# Antibody Fv variants against Csx16

Target, CRISPR-associated protein Csx16 from Pseudomonadota: MTTWFVSRHIGAIEWIKQQPIHIDRFVEHLNVANIQADDIVIGTLPIHLAAEVCQKGAKFYFLSVNVARYQRGTELTCEQLVEQGCSLQPFYIEKL

Starting Fv, numbered sequentially along each chain: VH: EVQLVQSGAEVKKPGASVKVSCKASGYTFTSHPMHWVRQAPGQGLEWIGYILLDSGLTTYARKFQGRVTMTADTSTSTVYMELSSLRSEDTAVYYCARAEPIGIGSFDYWGQGTLVTVSS VL: DVQVTQSPSSLSASVGDRVTITCRSSQSLDQGNGINFFSWYLHKPGKAPQLLIYEISSRASGVPDRFSGSGSGTDFTLTISSLQPEDFATYYCQQYYGNGYTFGQGTKVEIK

Folding the sequences together gives this model.
Amino acid sequence: MTTWFVSRHIGAIEWIKQQPIHIDRFVEHLNVANIQADDIVIGTLPIHLAAEVCQKGAKFYFLSVNVARYQRGTELTCEQLVEQGCSLQPFYIEKL
Amino acid sequence: EVQLVQSGAEVKKPGASVKVSCKASGYTFTSHPMHWVRQAPGQGLEWIGYILLDSGLTTYARKFQGRVTMTADTSTSTVYMELSSLRSEDTAVYYCARAEPIGIGSFDYWGQGTLVTVSS
Amino acid sequence: DVQVTQSPSSLSASVGDRVTITCRSSQSLDQGNGINFFSWYLHKPGKAPQLLIYEISSRASGVPDRFSGSGSGTDFTLTISSLQPEDFATYYCQQYYGNGYTFGQGTKVEIK
């Protein structure tokens, strides 16, 4: 079982490191071929890749970043992400 | 089989410190954060803080900041919680609890609890 | 700081009864303000707490299907569809929000 964090945002990487969550691998882009059953994938993915992750029997947590208007164009601190615009939500995604 | 085995009961005087241990077995020790939770007599559960076992990073509840220290020894798969400047209000059962990697924010396995009594 | 208010503080029920316990959070889960998950635990005297429900509605391994969780926003519910003798215990909700954890004050379920 491997826990993956998929993000290009340095602030998001620092934010996840402050959470009570163990991360095995940090990647900017997910190669879905590396994902195995019972893996955990945390981050942002195109919906078709998230569906492939779920199809392989891994669990997917969607990372969202919400930036208030007055903070656009700046890199957010970990503290600002907690207060303003970083959350995790579990999803199961299936192609019909 | 996942097990969390805690050290035995302690009796302390006000102003002293206590160090409670929690030995983990049956899983990859560094893959699960460890939390501490207490329950005072007649009271509910109260979260104290956690430690990430791969990095040693700690986060403590505001109420305990400055009085609690969490450490770990990966060679013995053991986590420690030290609470200093003990008061009578710190009399409680102290639990270690493992964070579930699935179901983020939940504790799937708990130690048996350690009674700490603070009395004059 | 997140506050979680659990109700009722105690209740009396008979075997076979439907039991509903509610928790209200001072912070909504519908807002994107960090990690924000809700769990339920069962606790019997002399034993460690036991996880029942995680992520609002998911049953932990080995938990009977008579236990269900639901809720959104600030209001969350644990339901026991048909109370069994082993279900007499104290129940706690727990919210993880941001970098902190908050337990409800507990609901004691007693035999009538």

All structures and binding changes here were computed predictions, not laboratory measurements.

## Variant 1

As I read the prediction, heavy-chain P33E + light-chain N33I was a large loss for binding against the starting design, the initial lead. The proline had rested against target P20 and I21, while the asparagine only grazed target V82, E83, Q84 and C86. No reliable pose emerged, perhaps because a charge suited the nonpolar P20 patch poorly.

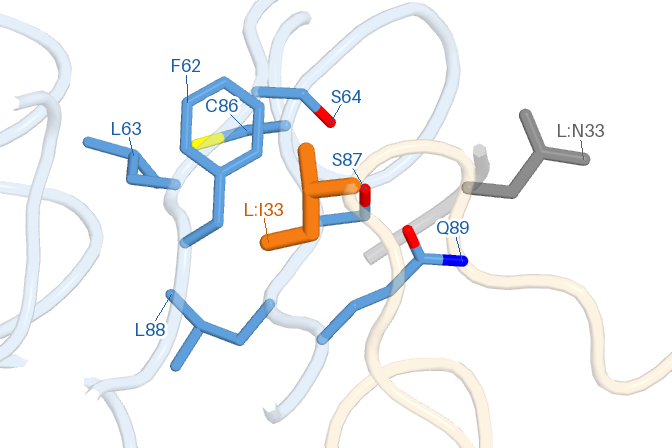
Light-chain N33I overlaid on the lead's pose near target S64, C86 and S87, with the old side chain gray, the new orange and target residues blue. The close-ups each come from a single predicted structure, whose polar contacts are dashed; the text follows the consensus of the predictions, so the two can differ.

## Variant 2

The heavy-chain Y50E + D54N variant looked, in the model, like a far worse binder than the current lead. Y50 had covered target P20 and hydrogen-bonded to the backbone of target Q18, while D54 had bonded to target H22. The Fv could not be placed confidently, plausibly because glutamate lacks tyrosine's ring and hydroxyl donor.

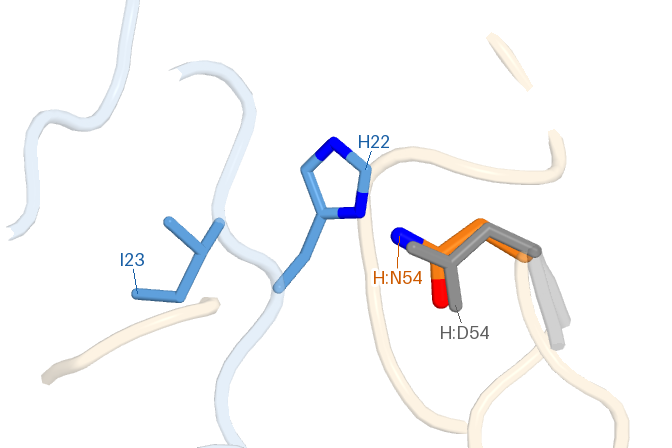
Heavy-chain D54N overlaid on the lead's pose beside target H22 and I23.

## Variant 3

Adding heavy-chain H35L + Y50T was predicted to make binding much weaker. H35 had only brushed target P20. Threonine kept a hydroxyl but was probably too short to reach target Q18 as tyrosine had, although no dependable pose was available to check.

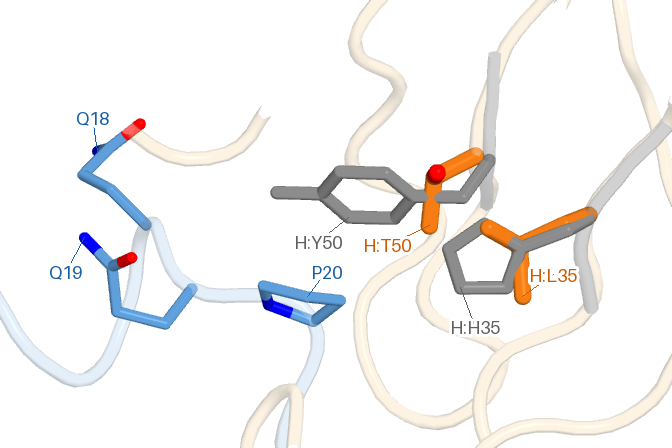
Heavy-chain H35L + Y50T overlaid on the lead's pose by target Q18, Q19 and P20.

## Variant 4

In the heavy-chain H35L + Y50I variant, the binder's modelled hold was far weaker, and its placement uncertain. Isoleucine offered nonpolar surface for target P20 but no hydrogen bond for target Q18. Since H35L was again present, neither replacement could be blamed alone.

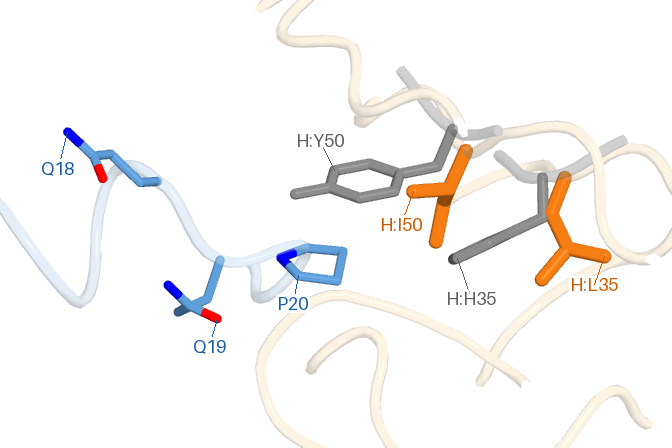
Heavy-chain H35L + Y50I with target Q18, Q19 and P20.

## Variant 5

The heavy-chain I104M + light-chain E55G variant was expected to bind far worse. I104 had lain against target I21 and Y61, and E55 had formed a salt bridge with target K59 and a hydrogen bond with Y61. Glycine could supply neither bond, which may explain why no convincing pose appeared.

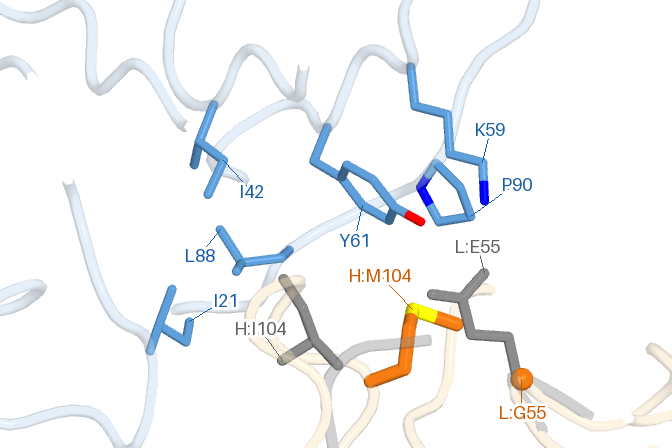
Heavy-chain I104M + light-chain E55G near target I21, K59 and Y61.

## Variant 6

I read light-chain N33H + Y101F as a predicted gain for binding, and it became the current lead. Histidine, like the asparagine before it, only skimmed the target, now at G85 and C86. Phenylalanine kept tyrosine's contact with target P20. Shedding a hydroxyl beside that nonpolar ring may have helped, but the contacts gave no clear explanation.

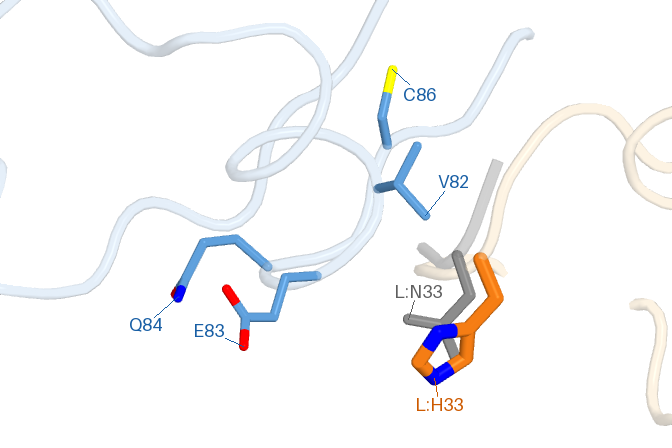
Light-chain N33H near target V82, E83, Q84 and C86.

## Variant 7

The heavy-chain Y50T + light-chain E55A variant looked like a much worse binder than the current lead in the prediction, and had no trustworthy pose. It removed both the ring lying on target P20 and the carboxylate engaging target K59 and Y61, probably loosening two anchors at once.

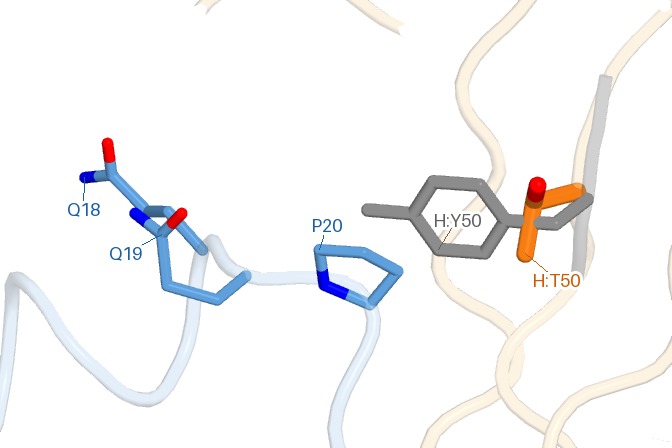
Heavy-chain Y50T overlaid on the lead's pose by target Q18, Q19 and P20.

## Variant 8

Adding heavy-chain E100D + light-chain F37Y was expected to weaken binding. Neither acid at position 100 touched the target steadily. The tyrosine kept phenylalanine's contact with target Y61 but lost target P90, perhaps to accommodate its hydroxyl. Elsewhere, heavy-chain I102 left target I40, while light-chain I35 gained target I21.

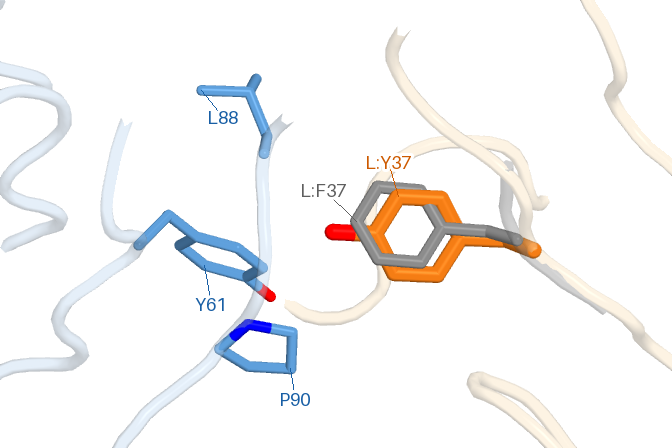
Light-chain F37Y with target Y61, L88 and P90.

## Variant 9

In the heavy-chain E100R + light-chain G32Y variant, the computed hold on the target was far weaker. Arginine put a positive charge near target K59, where glutamate had made no lasting contact. Glycine had grazed target S87, whereas tyrosine leaned on target N66. The pose shifted, possibly through charge repulsion, added bulk or both.

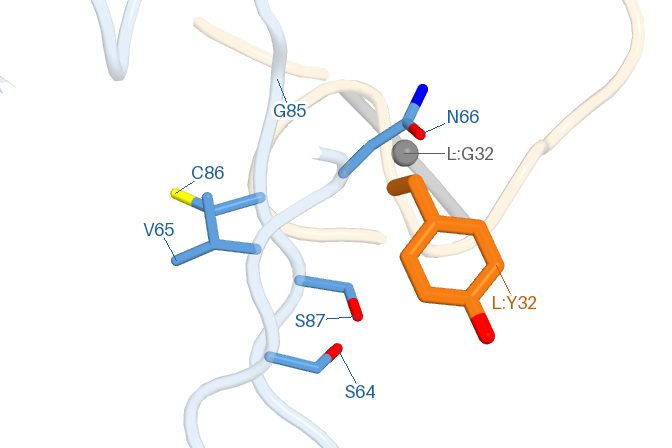
Light-chain G32Y near target N66, C86 and S87.

## Variant 10

The heavy-chain E100S + light-chain G34A variant was predicted to bind better and became the current lead. Serine, like glutamate, made no steady contact. Alanine lost glycine's backbone hydrogen bond to target C86, although the neighbouring light-chain H33 and I35 backbones bonded to C86 in this model.

In the heavy chain, H35 gained packing against target P20 and L52 against target Q18, while S31 took over from T30 and D54 in bonding to target H22. The benefit therefore seemed indirect, perhaps a resettling of the loops.

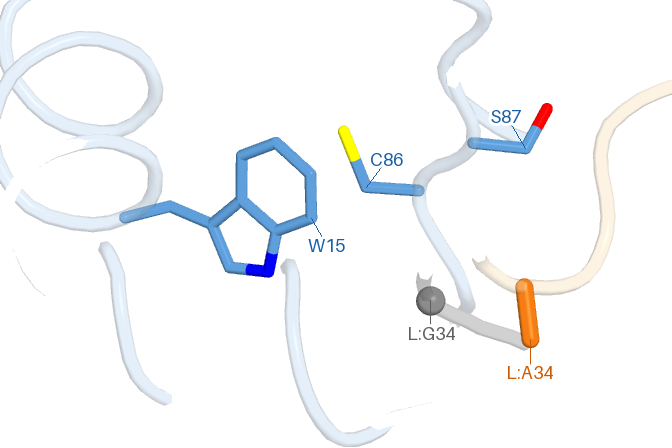
Light-chain G34A with target W15, C86 and S87.

## Variant 11

To my eye, light-chain G32S + H33N was a non-event for predicted binding, and the current lead stayed. Serine lost a faint contact with target S87, and light-chain Y96 lost its hydrogen bond to target Q19. Asparagine met target N66 and kept the backbone bond to target C86, which apparently did not require histidine.

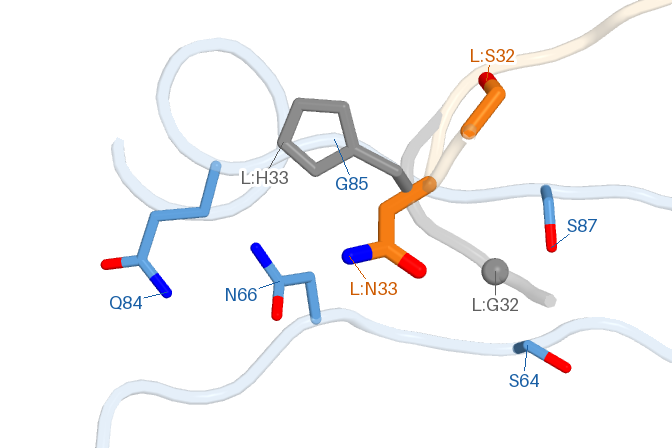
Light-chain G32S + H33N near target N66, G85 and S87.

## Variant 12

The modelled heavy-chain P33A + Y50E variant looked like a far worse binder than the current lead. Both original rings had pressed against target P20, and tyrosine had also bonded to the target Q18 backbone. No credible pose remained, suggesting that a methyl group and an acid could not enclose the proline.

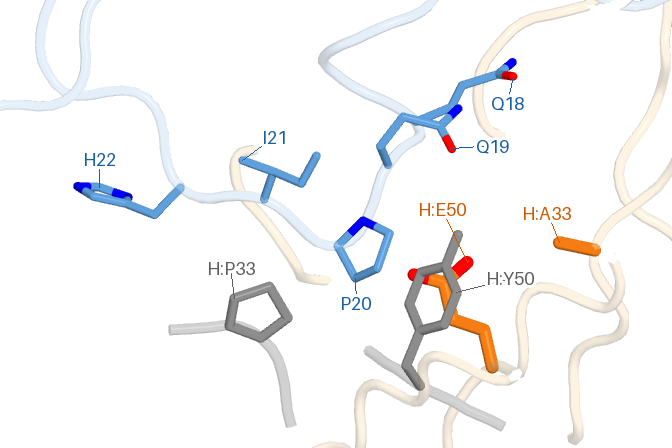
Heavy-chain P33A + Y50E along target Q18 to H22.

## Variant 13

Adding light-chain G32S + I35V made little difference to expected binding, so neither was carried forward. Serine again had no steady contact. Valine gave up target Q19 but kept target W15, L88 and the backbone bond to C86, so a smaller branched side chain seemed sufficient.

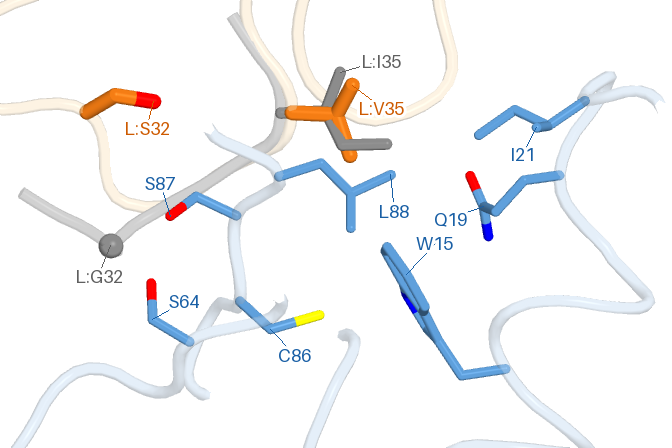
Light-chain G32S + I35V near target W15, Q19, C86 and L88.

## Variant 14

In the heavy-chain A99W + light-chain E55D variant, the predicted hold was much weaker. Alanine had scarcely reached target P20, whereas tryptophan bonded to its backbone and lay against target I21 and H22. Aspartate kept the bonds to target K59 and Y61 but lost the Y61 packing.

Backbone bonds also disappeared between heavy-chain S31 and target H22, and between light-chain I35 and target C86. The bulky ring or the shorter acid may have disturbed the wider fit.

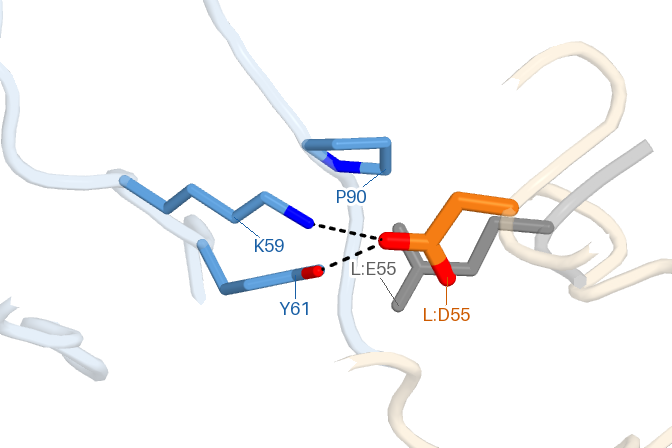
Light-chain E55D with target K59, Y61 and P90.

## Variant 15

The heavy-chain L52T + light-chain F37V variant probably bound far worse, going by the computation. Leucine had spanned target Q18 to P20, but threonine only brushed Q19. Valine lost phenylalanine's contacts with target Y61 and L88. Both light-chain backbone bonds to target C86 also vanished, suggesting that they relied on the surrounding packing.

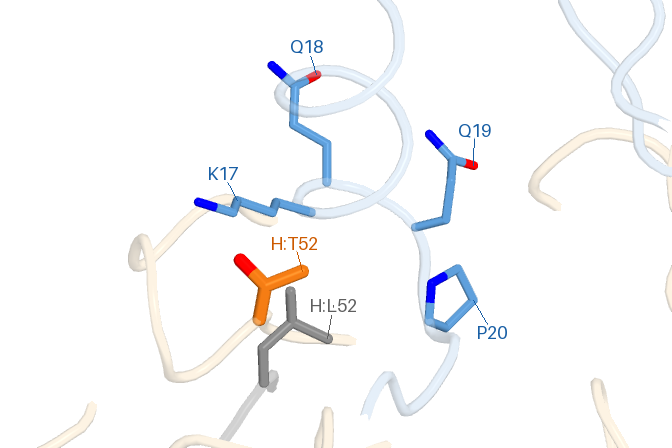
Heavy-chain L52T along target K17 to P20.

## Variant 16

I judged heavy-chain I104L + light-chain Y96L about neutral for modelled binding, and the current lead stood. L104 kept target I21 and Y61, while L96 kept target P20 without tyrosine's bond to target Q19. Nonpolar bulk seemed adequate at both positions.

Other heavy-chain contacts were traded: P33 and H35 left target P20, T30 displaced S31 at target H22, D54 touched H22 again, and the I102 backbone bonded to target K59.

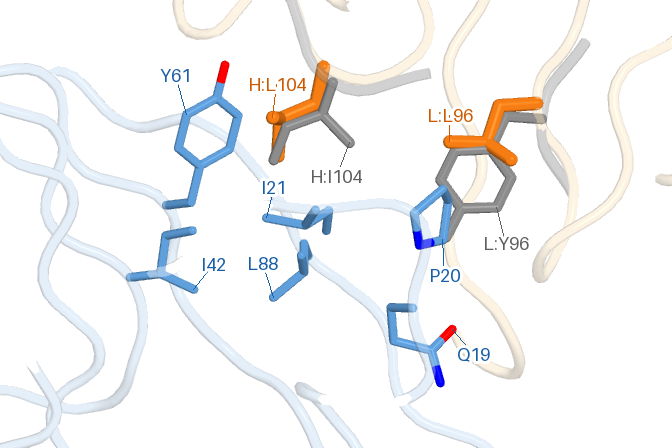
Heavy-chain I104L + light-chain Y96L near target Q19, P20, I21 and Y61.

## Variant 17

The light-chain A34N + Y96T variant looked, by prediction, like a far worse binder than the current lead and gave no reliable pose. Alanine had lightly touched target C86 and S87, while tyrosine had engaged target Q19 and P20. Since leucine had been tolerated at position 96, lost packing seemed a likelier cause than the lost hydrogen bond, though asparagine may also have crowded its loop.

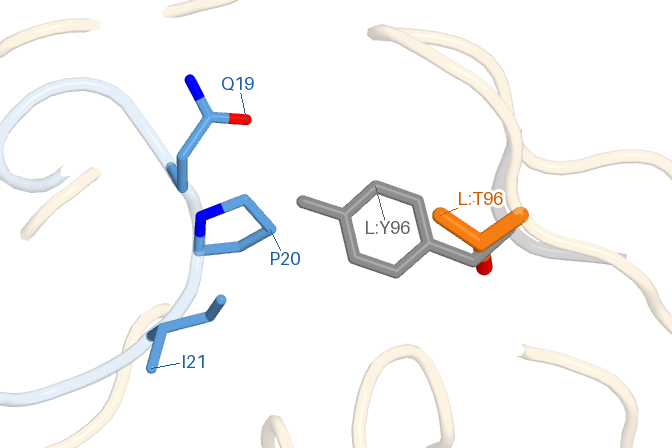
Light-chain Y96T overlaid on the lead's pose by target Q19, P20 and I21.

## The overall best design

Variant 10 ranked highest, carrying heavy-chain E100S and light-chain N33H + G34A + Y101F. Its predicted binding was far better than the start's, and its interface was modelled confidently.

Its sequence: VH: EVQLVQSGAEVKKPGASVKVSCKASGYTFTSHPMHWVRQAPGQGLEWIGYILLDSGLTTYARKFQGRVTMTADTSTSTVYMELSSLRSEDTAVYYCARASPIGIGSFDYWGQGTLVTVSS VL: DVQVTQSPSSLSASVGDRVTITCRSSQSLDQGHAINFFSWYLHKPGKAPQLLIYEISSRASGVPDRFSGSGSGTDFTLTISSLQPEDFATYYCQQYYGNGFTFGQGTKVEIK

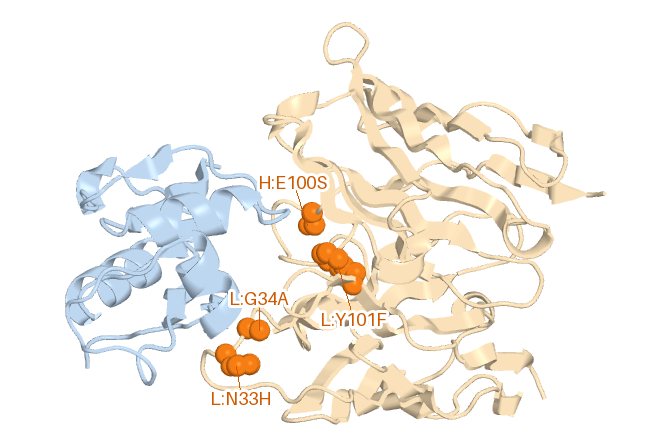
The final complex, with the target pale blue, the binder pale orange and side chains differing from the start as orange spheres.

## What Csx16 wanted from a binder

The predictions favored rings and nonpolar side chains around target P20, supplied by heavy-chain P33, H35, Y50 and L52 and light-chain Y96 and F101. Around target Y61, they favored isoleucine or leucine at heavy-chain 104, phenylalanine at light-chain 37, and glutamate at light-chain 55, which also paired with target K59. Isoleucine or valine at light-chain 35 covered target W15 and L88 while its loop's backbone bonded to target C86.

Because replacements came in pairs, individual preferences remained inferences. Small residues at heavy-chain 100 and light-chain 34 fared well together, whereas every variant altering heavy-chain Y50 or light-chain E55 fared far worse. The predictions argued against acids beside target P20, positive charge near target K59, large rings at heavy-chain 99 or light-chain 32, and shrinking heavy-chain L52 or light-chain F37 and Y96 to the size of threonine or valine.